An aspartate ends the target's chain, placing negative charge beside a stretch of leucines and isoleucine at the binding site. The target is a TFIIS-type domain-containing protein from the Bacteroidota/Chlorobiota group, possibly just one domain of it, and the binder is a helical minibinder of 67 residues.

Target sequence: MSKSKYVTQVCTSCGRESKMEIIGAVVGAENKIWYRCTRCHHSMMVDTAVKSKQDNVITYNREECVDYSPEKVFAVGVSIYHTDWDDMGKVTSKEKTSSGGNAIWVQFEKNGIKKLIENLQLAD

Starting binder: SRKDIFIRIYEENKDNYEELVKRASRELNFTKRERRILRKLLKKIGKDFDDPENIFYVFRKQVGWND

The two are predicted to dock like this:
Amino acid sequence: MSKSKYVTQVCTSCGRESKMEIIGAVVGAENKIWYRCTRCHHSMMVDTAVKSKQDNVITYNREECVDYSPEKVFAVGVSIYHTDWDDMGKVTSKEKTSSGGNAIWVQFEKNGIKKLIENLQLAD
Amino acid sequence: SRKDIFIRIYEENKDNYEELVKRASRELNFTKRERRILRKLLKKIGKDFDDPENIFYVFRKQVGWND
């Protein structure tokens, strides 16, 4: 019998956690896996080697982290520190939300994957 | 705590932002300014941010509460 070919993760097209079909690996780059969202059928590629090696044991230097603030803009790959959660994480992707806002996906050491607001502009 | 109260109200009312704002304002004793800020925040973020702890964090920073 075949192994399960599905993984639950956030679809970059839907912006929701969805069951993702594993389509296959990229030839010559076996750490890059193609997934297809079973909900919207969007295909996406995820680099699993970098993230899966460091999934739950990440040593962050607090001096290397930028403090998270919703007004700031963060680049993919930047480490951030969330003061309220006392948690460090790395920005893994960014997206525009359906409401027209800006979001970052962050892999936190303690809290796992979280979607956070960025570039928020609210007047007093 | 105010965080726990907000989270409960959010989860009870996340499909109706006007009711959410009304109940949060009543239970947490919002000023008019604080109520306006929460309304603007919920409209800006929409339903794409279903994380009341993060929403409360952002709201607290916007209104200037000291916790």

Every structure and outcome here is computed, and none is measured. Each design mutates the parent sequence, meaning the best binder so far, and is compared with it.

## Design 1: R33N

R33, in binder helix 3, forms a salt bridge with the target's terminal D124. The R33N variant is predicted to bind neither more strongly nor more weakly, so the parent stays. Asparagine makes no steady contact, suggesting that this bridge is dispensable.

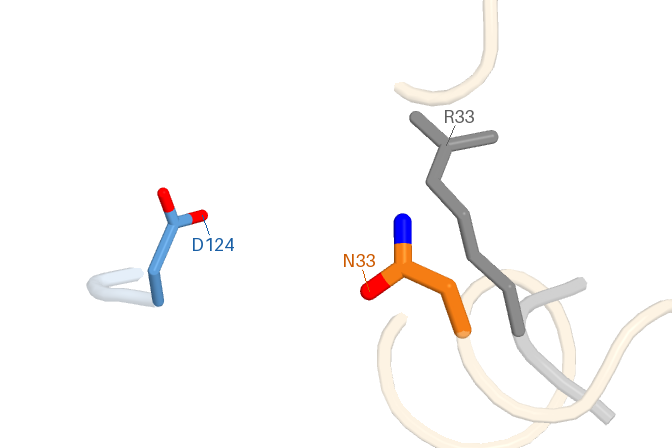
R33N beside D124, with the old side chain gray, the new one orange and target residues blue. The close-ups each come from a single predicted structure, whose polar contacts are dashed; the description keeps to bonds found in a majority of the models.

## Design 2: F49L

The binder's loop residue F49 rests against target T97, A103, K115, L116 and I117. Predicted binding of F49L is unchanged, and the parent stays. Leucine keeps only K115 and I117, while binder K40 gains a hydrogen bond to the target's A123 backbone, perhaps compensating.

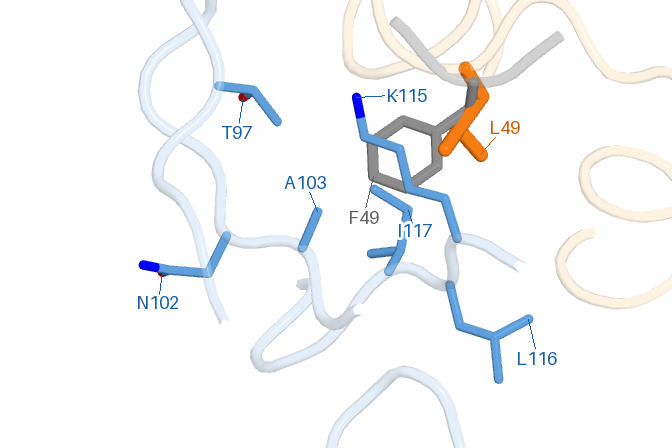
F49L with target T97, A103 and K115 to I117.

## Design 3: N54V+Q62K

In binder helix 4, N54 touches target L116 and Q62 touches L122. The computed verdict is improved binding, making this the parent. V54 only grazes the target, but K62 adds a hydrogen bond to the L122 backbone. Binder K40 bonds to target A123, and binder Y57 reaches P70. Lysine may suit the target's acidic end, though neither mutation is tested alone.

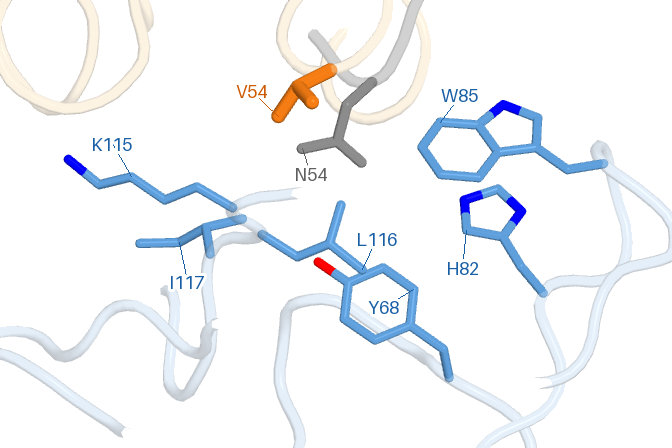
N54V with target Y68, H82, W85 and K115 to I117.

## Design 4: R60K

Binder R60, in helix 4, pairs with target D84. Built from the parent, R60K is the stronger predicted binder and replaces it. Lysine keeps the same salt bridge, so the contacts do not explain the gain.

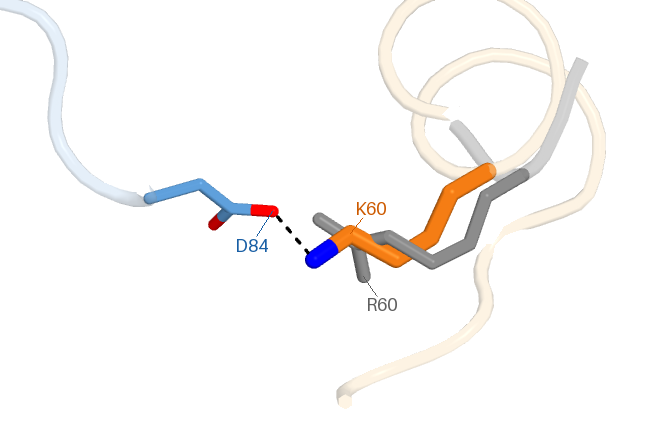
R60K beside target D84.

## Design 5: K44Y+E53Y+V54Y

Binder K44, in helix 3, touches target L120 and hydrogen-bonds with S99 and Q121. In helix 4, E53 brushes target W85 and V54 lies against L116. Modelled binding is severely impaired, and the parent stays.

Y44 adds contact with G101 and I117, Y54 engages Y68 and I117, and Y53 has no steady partner. However, the salt bridges from binder D51 to target K114 and binder K60 to target D84 disappear. The bulky rings may shift the binder away from these charge pairs.

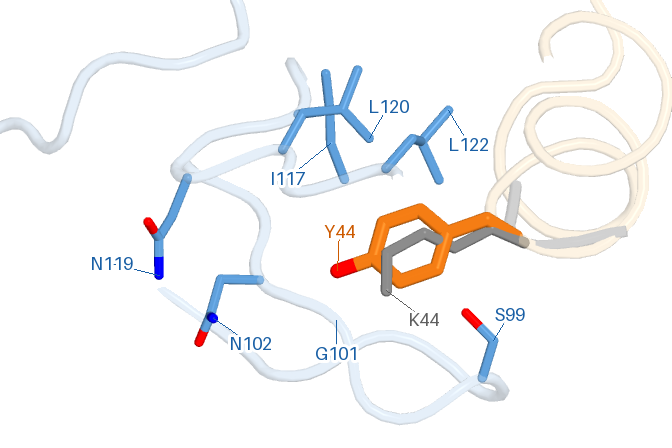
K44Y with target S99, G101, I117 and L120, the old binder laid onto the new pose.

## Design 6: V58A+K61V

In binder helix 4, V58 touches target P70, while K61 has no steady partner. The prediction is better binding, and this becomes the parent. Both A58 and V61 meet P70, and binder K40, L41 and I45 gain packing against target L122, L120 and I117, respectively. Small nonpolar groups plausibly let the binder settle closer around the proline.

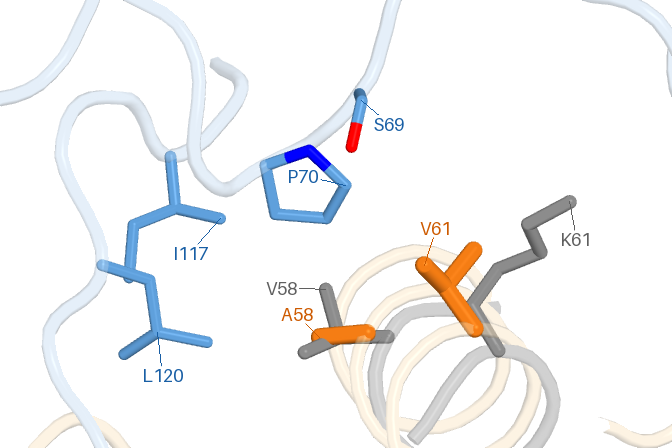
V58A+K61V with target S69, P70, I117 and L120.

## Design 7: L41M+Y57W

Binder L41, in helix 3, covers target L120 and L122. Y57, in helix 4, lies against Y68, P70, H82 and D84 and hydrogen-bonds to T83. The variant is predicted to be much the weaker binder and is dropped. Methionine loses L120, while tryptophan, lacking the hydroxyl, loses T83 as well as P70. Either change could be responsible.

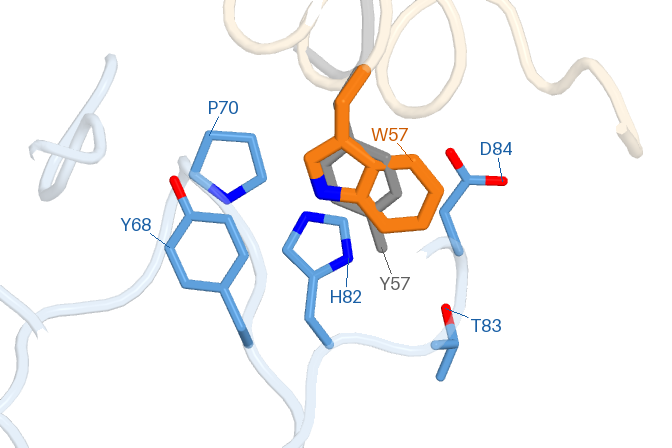
Y57W with target Y68, P70 and H82 to D84.

## Design 8: D67N

D67, the binder's last residue, has no steady target contact. Expected binding of D67N is unchanged, so the parent stays. Asparagine also finds no partner, suggesting that this charge matters little.

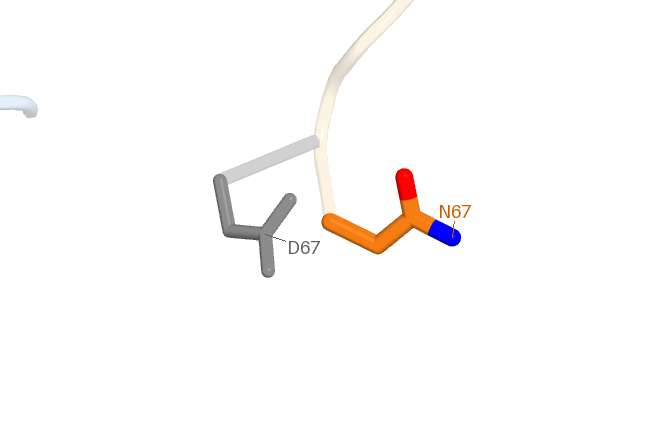
D67N, with no target residue close enough to draw.

## Design 9: V54Y+Y57S

Binder V54 sits at the edge of target K115 and L116, while Y57 spans the surface around Y68 and H82. The computed verdict is far worse binding, and the parent stays. No reliable pose emerges, so new contacts cannot be read. Losing the ring at 57 is one plausible cause, and bulk at 54, shared with design 5, is another.

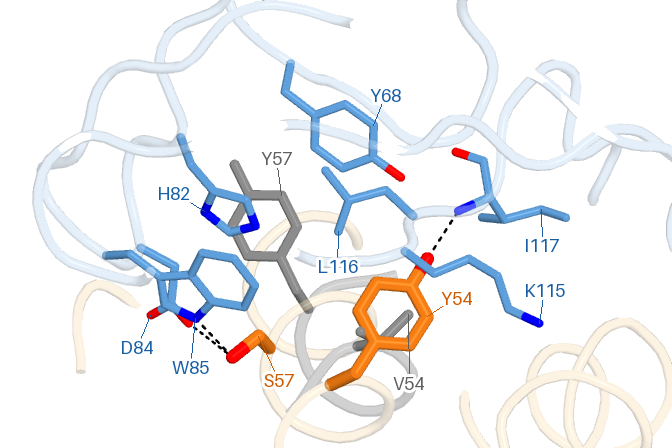
V54Y+Y57S with target Y68, H82, D84, W85 and L116.

## Design 10: F30M

F30 lies in a binder loop without steady target contact. F30M is predicted to bind more strongly and becomes the parent. Methionine has no partner either, and binder R33 stops packing against target D124, so the contacts leave the gain unexplained.

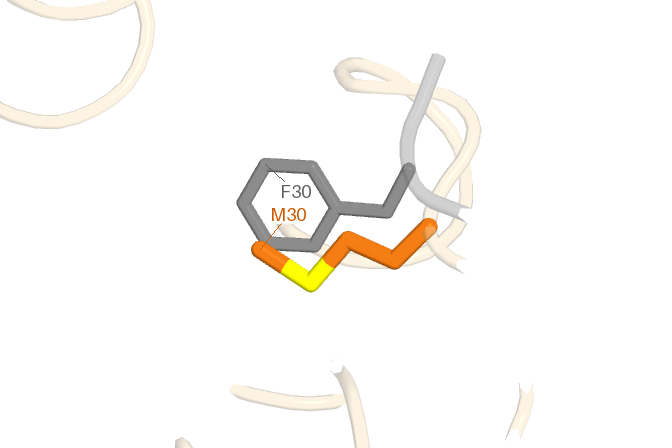
F30M, with no target residue close enough to draw.

## Design 11: E11D+N29M+K40R

Binder E11 in helix 1 and N29 in a loop lack steady target contacts, while K40 in helix 3 bonds to the target's A123 backbone. Predicted binding is unchanged, and the parent stays. D11 and M29 remain unengaged, and R40 extends its bonding to the D124 backbone. Either basic residue seems to serve.

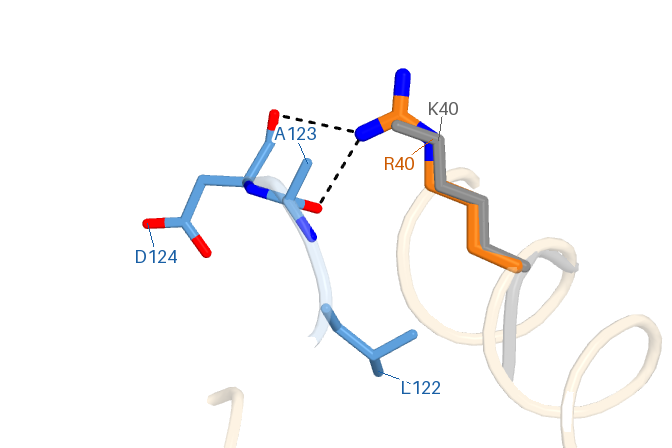
K40R with target L122, A123 and D124.

## Design 12: E53D

Binder E53 now hydrogen-bonds to target W85. The modelled verdict for E53D is steady binding, leaving the parent in place. Aspartate keeps the bond and packs against W85, but sits near target D84, where repulsion may cancel any benefit.

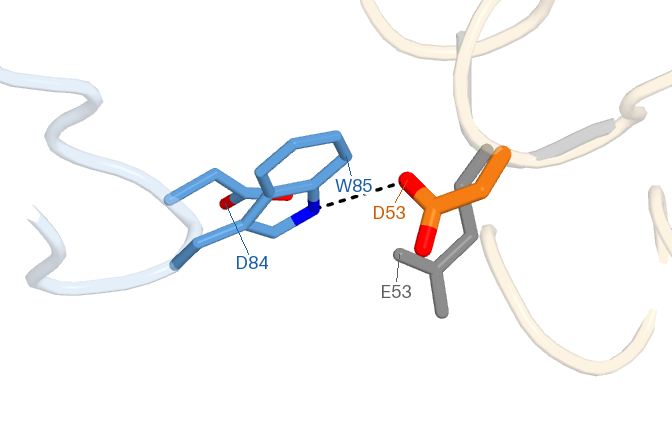
E53D with target D84 and W85.

## Design 13: F49Y+K60Q

Binder F49 covers the target patch between T97 and I117, and K60 pairs with D84. This variant is the weaker predicted binder and is dropped. Y49 trades T97 for a hydrogen bond to the L116 backbone. Q60 loses the salt bridge, although binder K3 picks up D84. The missing charge at 60 is a plausible cause, but it is not isolated.

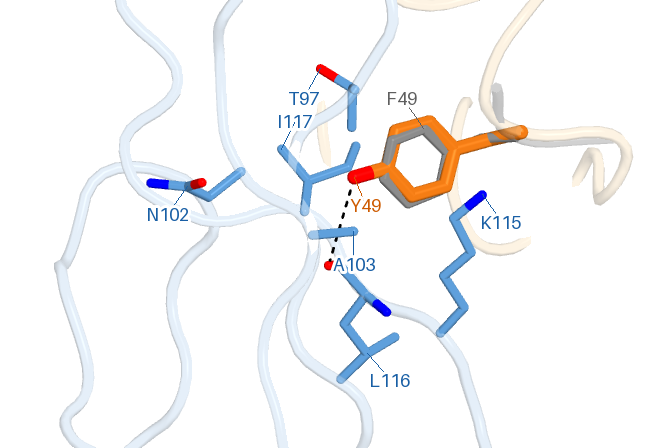
F49Y with target T97, A103 and K115 to I117.

## Design 14: L41V

Binder L41 lies across target L120 and L122. Computed binding of L41V is greatly impaired, so the parent stays. Valine hardly reaches L122 and loses L120, and the backbone of binder K44 releases target S99. Since methionine also missed L120 in design 7, leucine's particular shape probably matters beyond its hydrophobicity.

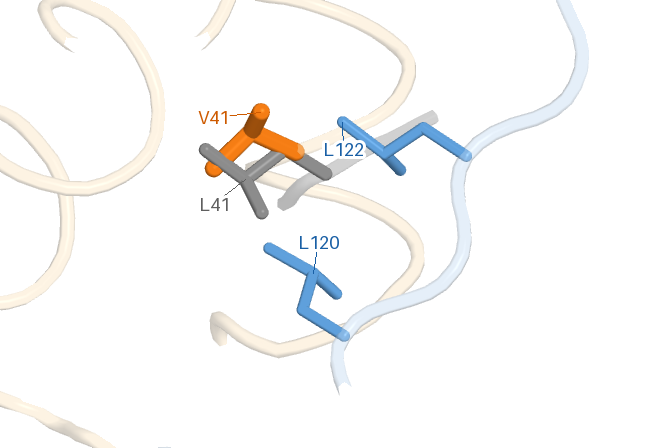
L41V with target L120 and L122.

## Design 15: F49L+K60A

Again binder F49 covers the patch around target K115, and K60 pairs with D84. The prediction is much worse binding, and the parent stays. L49 retains only I117, and A60 has no steady contact. F49L alone was tolerated in an earlier parent, so suspicion falls on the lost salt bridge, perhaps compounded by thinner packing at 49.

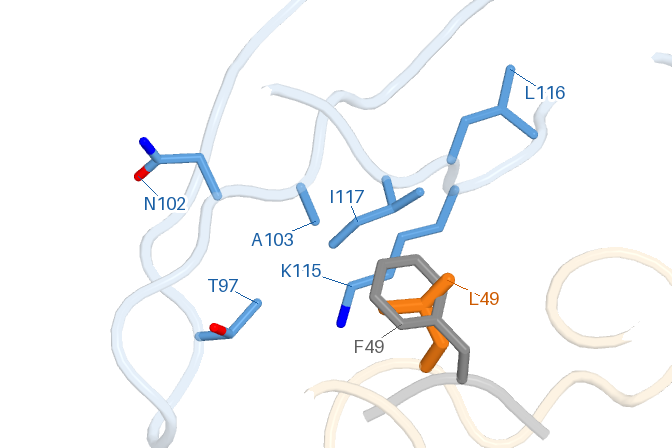
F49L with target T97, A103 and K115 to I117.

## Design 16: D67N

Binder D67 still has no steady partner in the present parent. D67N is predicted to be neither stronger nor weaker and is not kept. Asparagine remains unengaged, as in design 8.

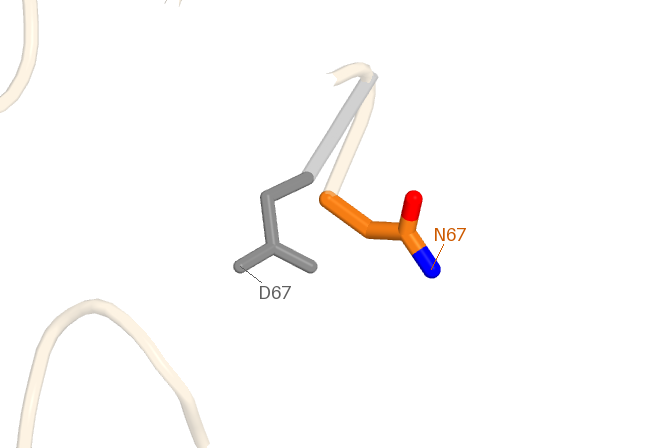
D67N, with no target residue near enough to show.

## Design 17: D4M+Y10F

D4 and Y10, in binder helix 1, make no steady target contacts. Expected binding is unchanged, and the parent stays. Neither replacement engages the target, so their added hydrophobicity apparently has nothing to offer the interface.

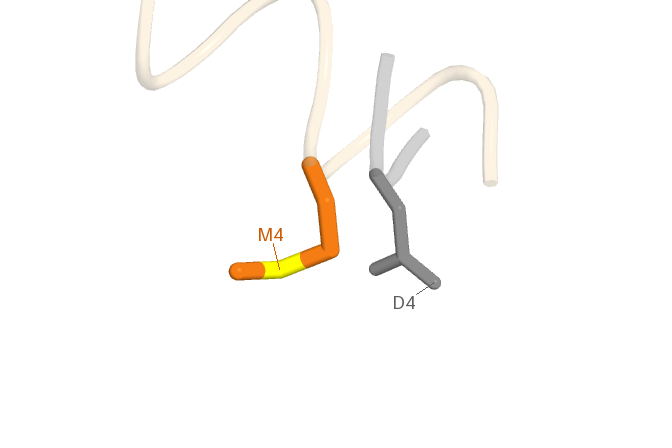
D4M, with no target residue close enough to draw.

## Design 18: I7A+Y17F+I45V

Binder I7 in helix 1 and Y17 in helix 2 lack steady target contacts, while I45 in helix 3 touches target I117. The computed verdict is improved binding, making this the parent. V45 keeps I117, A7 and F17 stay unengaged, and binder K44 loses its backbone bond to target S99. These contacts do not account for the gain.

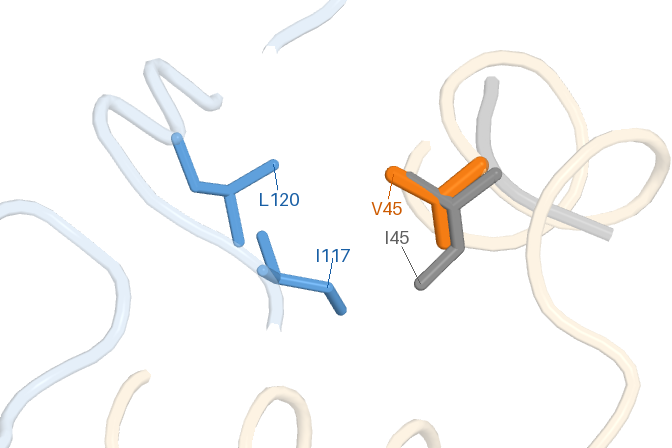
I45V with target I117 and L120.

## Design 19: K47F+D48F

In binder helix 3, K47 skims target S99, while D48 hydrogen-bonds to T97, S98 and S99 and, through its backbone, to K115. The variant is predicted to bind far more weakly and is dropped. F47 has no steady partner. F48 keeps the backbone bond and touches E95, T97 and K115, but cannot replace the carboxylate's hydrogen bonds, which is the likeliest cost.

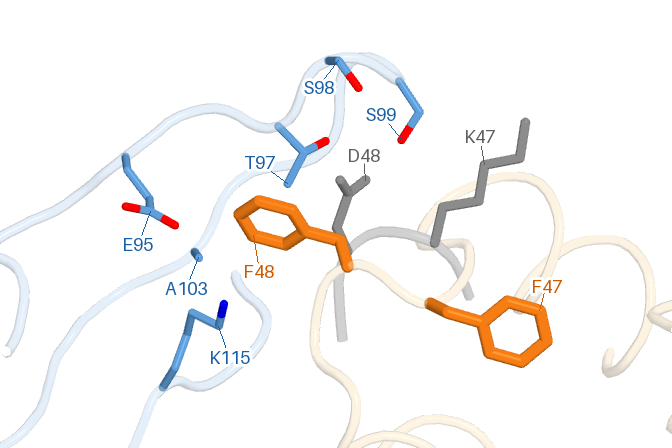
K47F+D48F with target E95, T97 to S99 and K115.

## What the target wants

The best binder is design 18, with a confidently modelled interface and far better predicted binding than the start. It carries I7A+Y17F+F30M+I45V+N54V+V58A+R60K+K61V+Q62K.

Final binder: SRKDIFARIYEENKDNFEELVKRASRELNMTKRERRILRKLLKKVGKDFDDPEVIFYAFKVKVGWND

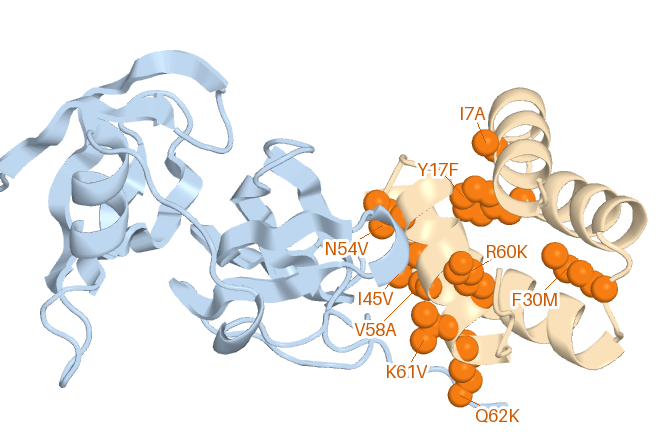
The final complex, with the target pale blue, the binder pale orange and mutated side chains as orange spheres.

The predictions favor an interface carried by binder helices 3 and 4 and the loop between them. On the nonpolar side, they favor leucine at 41 against target L120 and L122, valines at 45 and 54 near I117, and phenylalanine at 49, where leucine is tolerated in an early parent. Small nonpolar residues at 58 and 61 suit target P70.

On the polar side, they favor aspartate at 48 for the target's T97 to S99 stretch, tyrosine at 57 for T83 and the surrounding surface, and lysine at 60 for D84. Either acidic residue at 53 meets W85, and basic residues at 40 and 62 suit the target's chain end.

The predictions argue against valine at 41. Less certainly, because these mutations come in combinations, they discourage replacing D48 or Y57, removing the charge at 60, and crowding position 54 with tyrosine.